Biochemist: What are the two sequences?

Structural biologist: The target is a glutaredoxin domain-containing protein from Bacillota: MKLIMYGTEICPDCVKAKEALMNSKDIELDYRNITDNTATLKEFLSYRDHDELFTQVKEDGRIGIPFFILEDGTKTLEISDFILLDTIEDDNTKNSCSIDGKGHC

The starting binder is a nanobody, numbered sequentially rather than by an antibody scheme: QVQLQESGGGLVQAGGSLRLSCAASGSTVKLVRHGWYRQAPGKEREFVAGINIRSNTNYADSVKGRFTISRDNDTVYLQMNSLKPEDTAVYYCAARSAYNYSPGGGFAYWGQGTQVTVSS

Folding the sequences together gives this model.
């Protein structure tokens, strides 16, 4: 599955998500680092500014990363919505991909 | 708004099987996570099984090897085999879209529940 991820190396949640995705055999990752250049940042902001997915993110004062776009166009902020839970080796019934559930990004 | 409806509950003898279904209606929003929960009288609601948009699954330890969650588009199933009296509960279907994200990973939509009774 081809997957777009917007994130940055200074975000711990993004680092963990990137590692999990690079270790998944079924994922072809197109990683877009929003701190590499303004063009990539503007791409991310065009989603963040207009998509209802980010309504709560903006109210909470968060950036909204990591942000994922699946091959079928599905957008999500949660890696557990599409990644194999067993490959992350997190079989906690609460949240299999959450770092702390209180993300600063 | 999304409405979830469970079906397939009933009375069954110990060692028997039931298949629960959960159908969604009333919205075009894509559901990305589904779960089955159960609540026995006097107990807290507990997690049973979950499934994501790519059909990755997880199970409570108490049902591993006996229950199987599956999905067909927006319909989710729970195949329950080798049923025991302690499986007696009201079973609830739960779901969320990507737009229902909340810290802590809660579900936004809940069904009315279906009774499963396992007699000895």
């Amino acid at each position: 599955m081809k997957l777009i991820m917007y994130g940055t190396e200074i975000c711990p949640d993004c680092v963990k998500a990137k590692e999990a995705l690079m270790n998944s055999k079924d994922i072809e990752l197109d990683y877009r680092n929003i701190t590499d250049n303004t063009a990539t940042l503007k791409e991310f902001l065009s989603y963040r500014d207009h998509d209802e997915l980010f309504t709560q993110v903006k109210e909470d004062g968060r950036i909204g990363i990591p942000f994922f776009i699946l091959e079928d166009g599905t957008k999500t902020l949660e890696i557990s919505d599409f990644i194999l839970l067993d490959t992350i080796e997190d079989d906690n019934t609460k949240n299999s991909c959450s770092i702390d559930g209180k993300g600063h990004c | 708004q999304v409405q979830l409806q469970e079906s397939g509950g009933g009375l069954v003898q110990a060692g028997g099987s039931l298949r629960l279904s959960c159908a969604a209606s009333g919205s075009t929003v894509k559901l990305v996570r589904h779960g089955w929960y159960r609540q026995a009288p006097g107990k807290e609601r507990e997690f049973v099984a979950g499934i994501n948009i790519r059909s990755n699954t997880n199970y409570a330890d108490s049902v591993k090897g006996r229950f199987t969650i599956s999905r067909d588009n927006d319909t989710v199933y729970l195949q329950m085999n080798s049923l025991k009296p302690e499986d007696t509960a009201v079973y609830y279907c739960a779901a969320r879209s990507a737009y229902n994200y909340s810290p802590g990973g809660g579900f936004a939509y809940w069904g009315q529940g279906t009774q499963v009774t396992v007699s000895s």

Biochemist: Where do they meet?

Structural biologist: On a target surface spanning helical S80, D81 and F82, strand residues T74 and T76, and another helix bearing E52 and L53. All structures and binding effects here are computed, not measured.

Biochemist: The first candidate is N58->K in the binder's CDR2, where the asparagine has no steady target contact. What happens?

Structural biologist: Little change is expected. The lysine only grazes target L84, L85 and D86, and the pose shifts, costing binder R33 its packing on target D81. We keep the starting design.

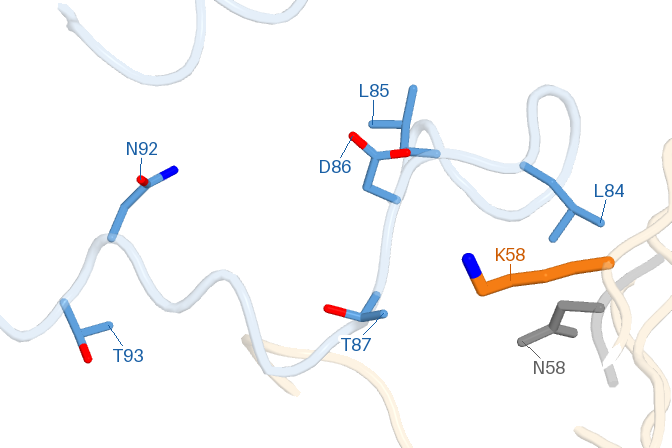
N58->K near target L84, L85 and D86, with the old side chain gray, the new one orange and target residues blue. These views use one predicted model apiece and draw its polar contacts as dashes; a bond that most other predictions lack is treated as absent in the text.

Biochemist: What about R54->I with A98->F? Binder R54 in CDR2 rests on target M1 and F82, and binder A98 in CDR3 on target T76.

Structural biologist: The pair is expected to hurt badly, and no reliable pose emerges. Phenylalanine may crowd the alanine's spot, but either mutation could be responsible.

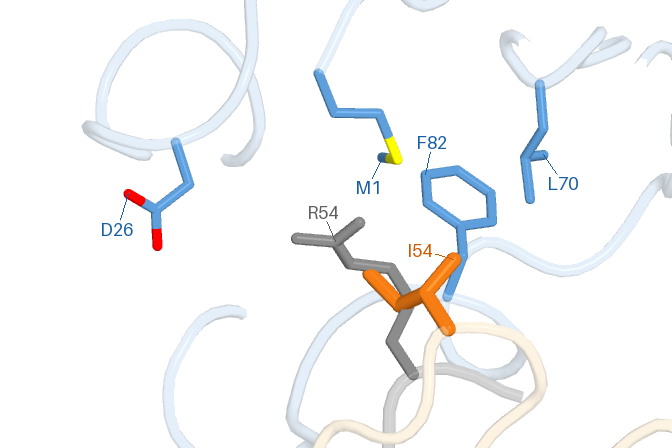
R54->I with target M1, D26 and F82.

Biochemist: And N56->W with R96->D? Binder N56 in CDR2 touches target L84, while binder R96 in CDR3 forms a salt bridge with target D81.

Structural biologist: Expect these to hurt severely. The binding geometry becomes uncertain. An aspartate facing target D81 would turn attraction into repulsion, though the tryptophan may contribute.

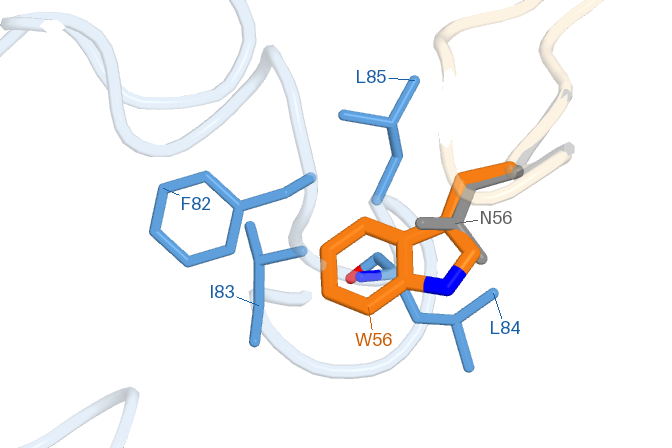
N56->W, laid onto the earlier pose, near target F82 and L84.

Biochemist: Next come N52->V and I53->H in CDR2. Binder N52 hydrogen-bonds to the target's S80 backbone and touches D81 and F82. Binder I53 lies against target T74 and F82, bonding backbone to backbone with D81.

Structural biologist: The expected effect is about neutral, so neither is kept. Valine touches target D81, F82 and L84. Histidine retains the isoleucine's contacts, reaches target L70 and hydrogen-bonds to D72 and T74. The pose shifts, and binder Y101 gains a bond to target D60, but binder R33 loses its S80 contacts and D81 packing. Gains and losses may cancel.

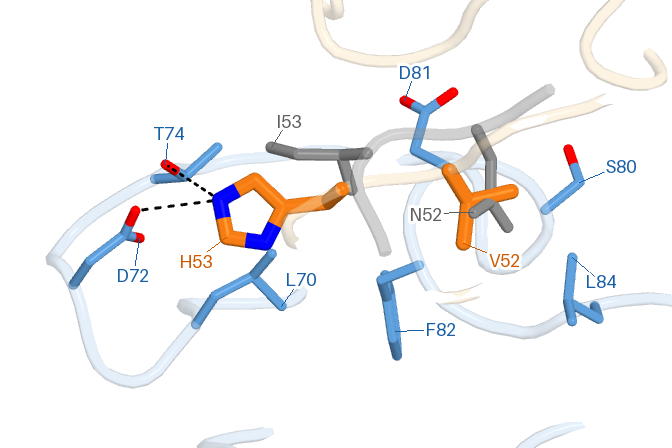
I53->H and N52->V with target T74, D81 and F82.

Biochemist: How about V32->A with Y99->F? Binder V32 in CDR1 touches target D81. Binder Y99 in CDR3 hydrogen-bonds to target D51 and leans on E52 and L53.

Structural biologist: They are expected to hurt greatly, leaving no trustworthy pose. One trims packing and the other removes a hydroxyl; their effects cannot be separated.

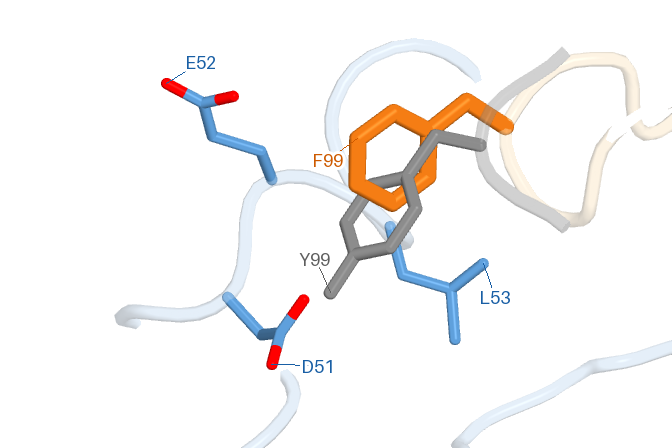
Y99->F beside target D51, E52 and L53.

Biochemist: Suppose I53->T joins R96->M, changing the binder's contact with target T74 and F82 and its bridge to D81?

Structural biologist: That should hurt heavily too, with no clear placement predicted. Methionine cannot form the salt bridge and threonine offers less nonpolar surface, so both are suspects.

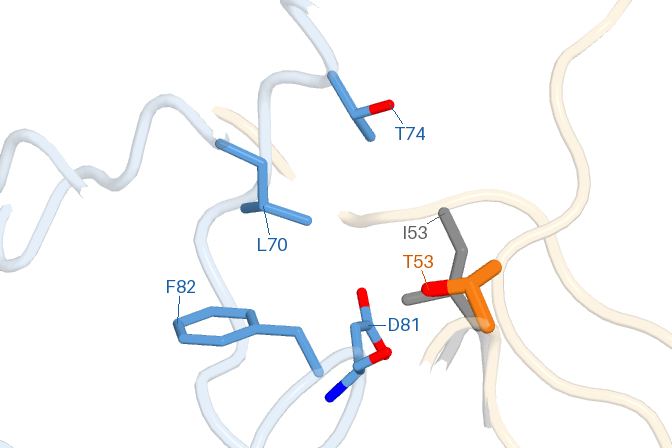
I53->T, laid onto the earlier pose, with target T74, D81 and F82.

Biochemist: Then N52->G with Y101->K? Binder N52 sits against target S80 through F82, and binder Y101 in CDR3 against target E78.

Structural biologist: This candidate is expected to hurt, and its pose is unresolved. Glycine gives up side-chain packing and may loosen CDR2, which lysine's possible attraction to target E78 apparently does not offset.

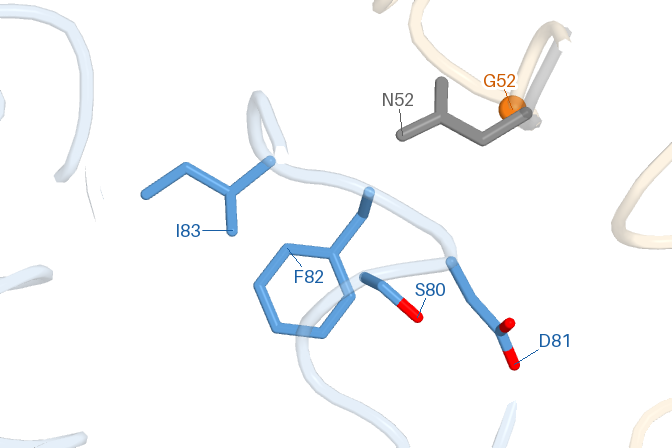
N52->G beside target S80, D81 and F82.

Biochemist: What of Y99->W with Y101->L, replacing the binder tyrosines on target D51, E52 and L53 and on E78?

Structural biologist: Again the mutations are expected to hurt. Without a dependable pose, contacts cannot explain why.

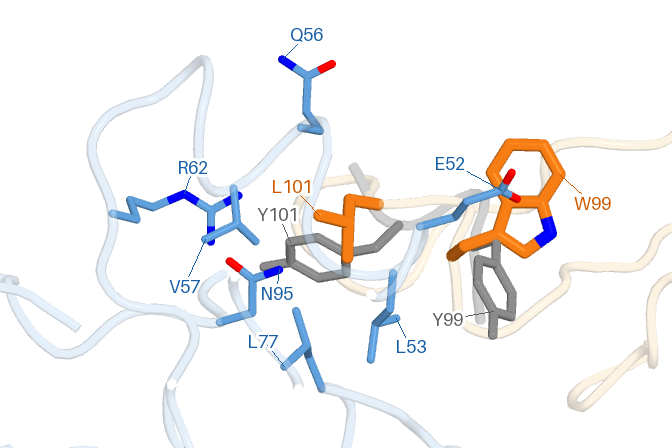
Y99->W and Y101->L with target E52, L53 and R62.

Biochemist: Now R33->L with N56->D. Binder R33 in CDR1 hydrogen-bonds to target S80, bridges to D81 and packs against both; binder N56 touches target L84.

Structural biologist: We expect that to hurt a great deal. No convincing complex forms in the model. Removing a positive charge and adding a negative one probably suits this acidic surface poorly.

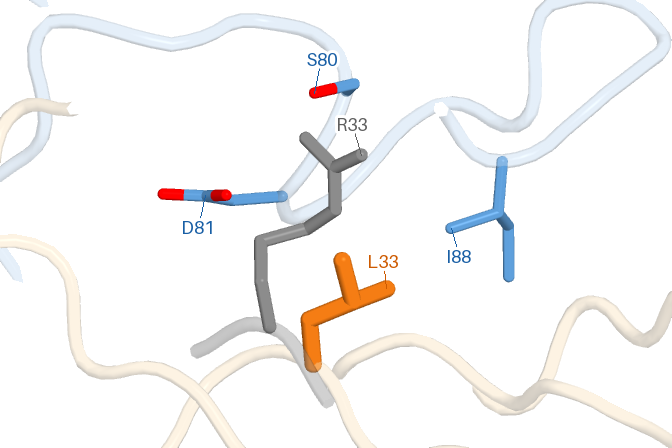
R33->L near target S80 and D81.

Biochemist: And A98->W alone, where the binder's alanine meets target T76?

Structural biologist: By itself it is expected to hurt severely, with no settled pose. There is probably too little room for a large ring.

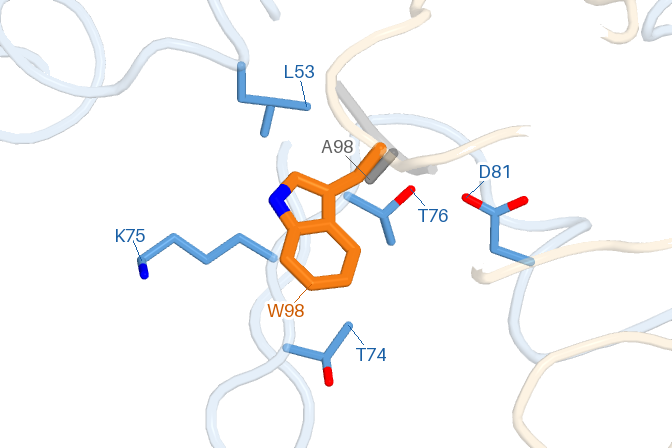
A98->W among target L53, T74 and T76.

Biochemist: What does R33->S do alone, replacing that binder arginine on target S80 and D81?

Structural biologist: It is expected to hurt, and the placement is again uncertain. Serine is short and uncharged, so the arginine's reach and charge likely matter.

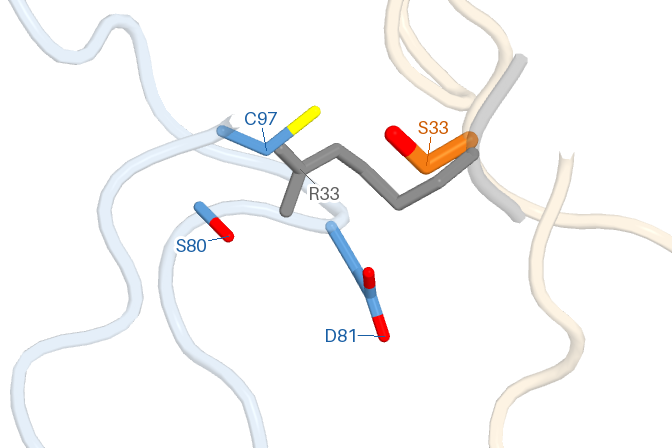
R33->S near target S80 and D81.

Biochemist: Consider Y101->G with G105->L in CDR3. Binder Y101 touches target E78, and binder G105 has no steady partner.

Structural biologist: Together they are expected to help, making this the best design so far. The new glycine makes no steady contact and leucine just brushes target K94. As the pose shifts, binder G104 gains a backbone hydrogen bond to target E78, while binder R33 loses packing on D81. The loop may settle more comfortably, though neither mutation can take sole credit.

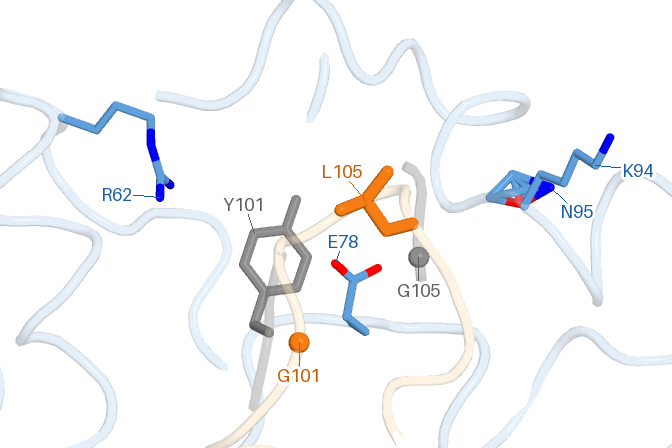
Y101->G and G105->L with target E78 and K94.

Biochemist: On that design, what about R54->L with Y99->W? Binder R54 now bridges to target D26 besides touching M1 and F82; binder Y99 still contacts target D51, E52 and L53.

Structural biologist: These are expected to hurt. Both replacements keep their packing, but the D26 bridge and D51 hydrogen bond disappear. Those losses may outweigh a new bond, in the shifted pose, from binder N56 to the target's F82 backbone.

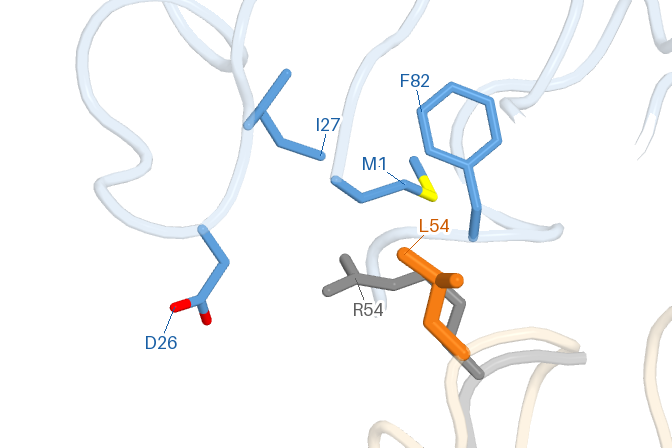
R54->L with target M1, D26 and F82.

Biochemist: And I53->N alone? The binder's isoleucine here lies on target F82 and pairs with the D81 backbone.

Structural biologist: Expect it to hurt badly; no pose is reliable. Asparagine could still make the backbone bond, so a short polar side chain probably covers target F82 poorly.

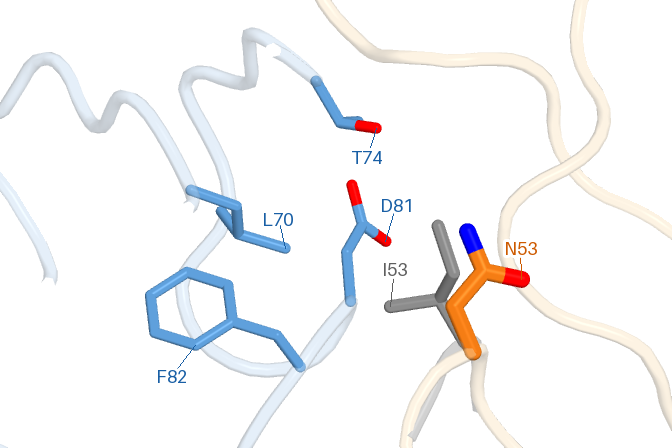
I53->N, laid onto the earlier pose, near target D81 and F82.

Biochemist: What if Y99->V accompanies G104->L? Binder Y99 spans target D51 to L53, and the binder's G104 backbone bonds to target E78.

Structural biologist: That combination is expected to hurt. Valine reaches only target E52, and leucine touches target C97 without the E78 bond. The pose moves, and binder R33 loses packing on target S80. The lost contacts plausibly explain it.

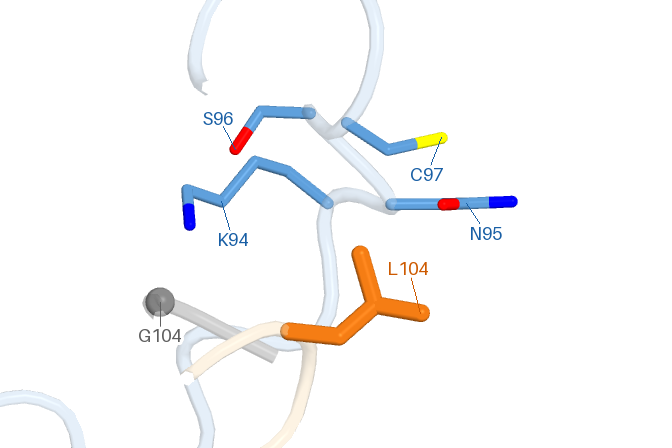
G104->L near target K94, N95 and C97.

Biochemist: How do I53->T, Y59->W and G104->T fare? Binder I53 contacts target D81 and F82, binder G104 bonds to target E78, and binder Y59 in CDR2 has no steady contact.

Structural biologist: The trio is expected to hurt greatly, with no credible pose. Another short polar residue at binder 53 is a likely cause, though not an isolated one.

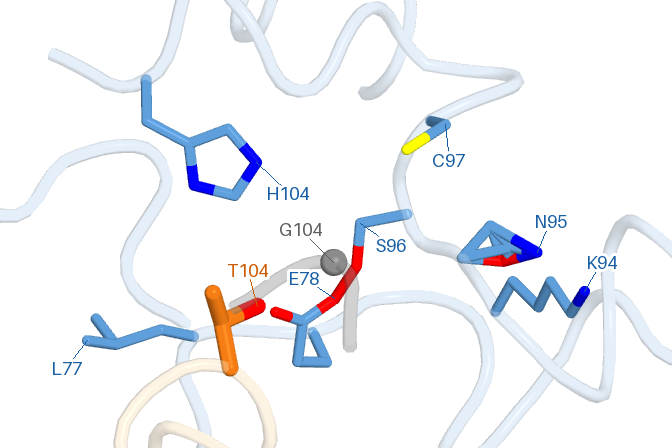
G104->T, laid onto the earlier pose, near target E78 and C97.

Biochemist: What about N56->Q? Binder N56 now only skims target F82 and I83.

Structural biologist: It is expected to help, and joins the best design so far. Glutamine packs against target L84 and hydrogen-bonds to its backbone, probably thanks to the extra methylene. Binder I53 gains target L70 and binder R54 bonds to the target's F82 backbone, although binder N52 loses its S80 bond.

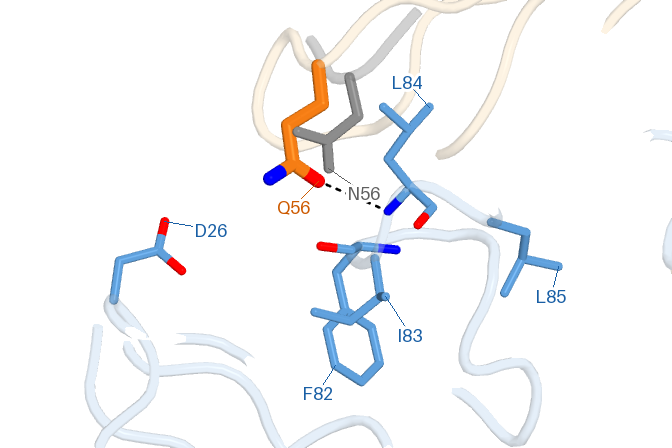
N56->Q with target F82, I83 and L84.

Biochemist: And T57->K, A98->V and P103->S? Binder T57 in CDR2 grazes target L84, binder A98 touches T76, and binder P103 in CDR3 brushes R62 and E78.

Structural biologist: All three are kept, since together they are expected to help. Lysine still only grazes target L84 and serine has no steady contact, while valine touches both target L53 and T76. The pose shifts, dropping hydrogen bonds from binder K30 to target T74 and binder Y99 to target D51. Valine may fill space that larger rings overcrowd, but its share is unknown.

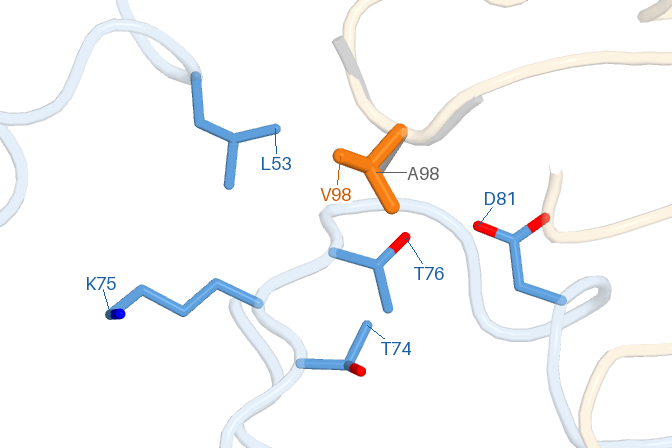
A98->V with target L53 and T76.

Biochemist: Which design comes out best overall?

Structural biologist: That one, combining N56->Q, T57->K, A98->V, Y101->G, P103->S and G105->L. It is predicted to be far better than the start, with moderate confidence in its interface: QVQLQESGGGLVQAGGSLRLSCAASGSTVKLVRHGWYRQAPGKEREFVAGINIRSQKNYADSVKGRFTISRDNDTVYLQMNSLKPEDTAVYYCAARSVYNGSSGLGFAYWGQGTQVTVSS

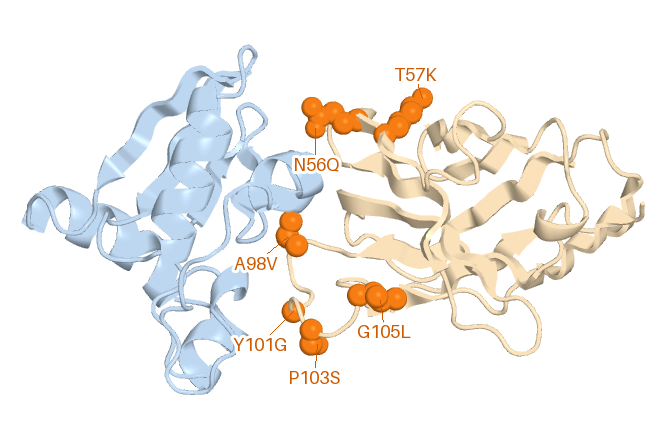
The final complex, target pale blue and binder pale orange, with side chains that differ from the start as orange spheres.

Biochemist: So what does this target want?

Structural biologist: The predictions favor positive charges facing its aspartates: binder R33 and R96 at target D81, R54 at D26, and K30 at D72. They favor a substantial side chain such as isoleucine at binder 53, covering target F82 and pairing backbones with D81, with binder V32 and N52 packed alongside. Glutamine at binder 56 suits target L84.

In CDR3, they favor a compact nonpolar residue at 98 against target T76, and tyrosine at 99 against target E52 and L53. Keeping glycine at 104 looks prudent, although replacements there and at 99 always come with other mutations. Avoid large rings at binder 98, short polar residues at 53, and removing the arginines around target D81.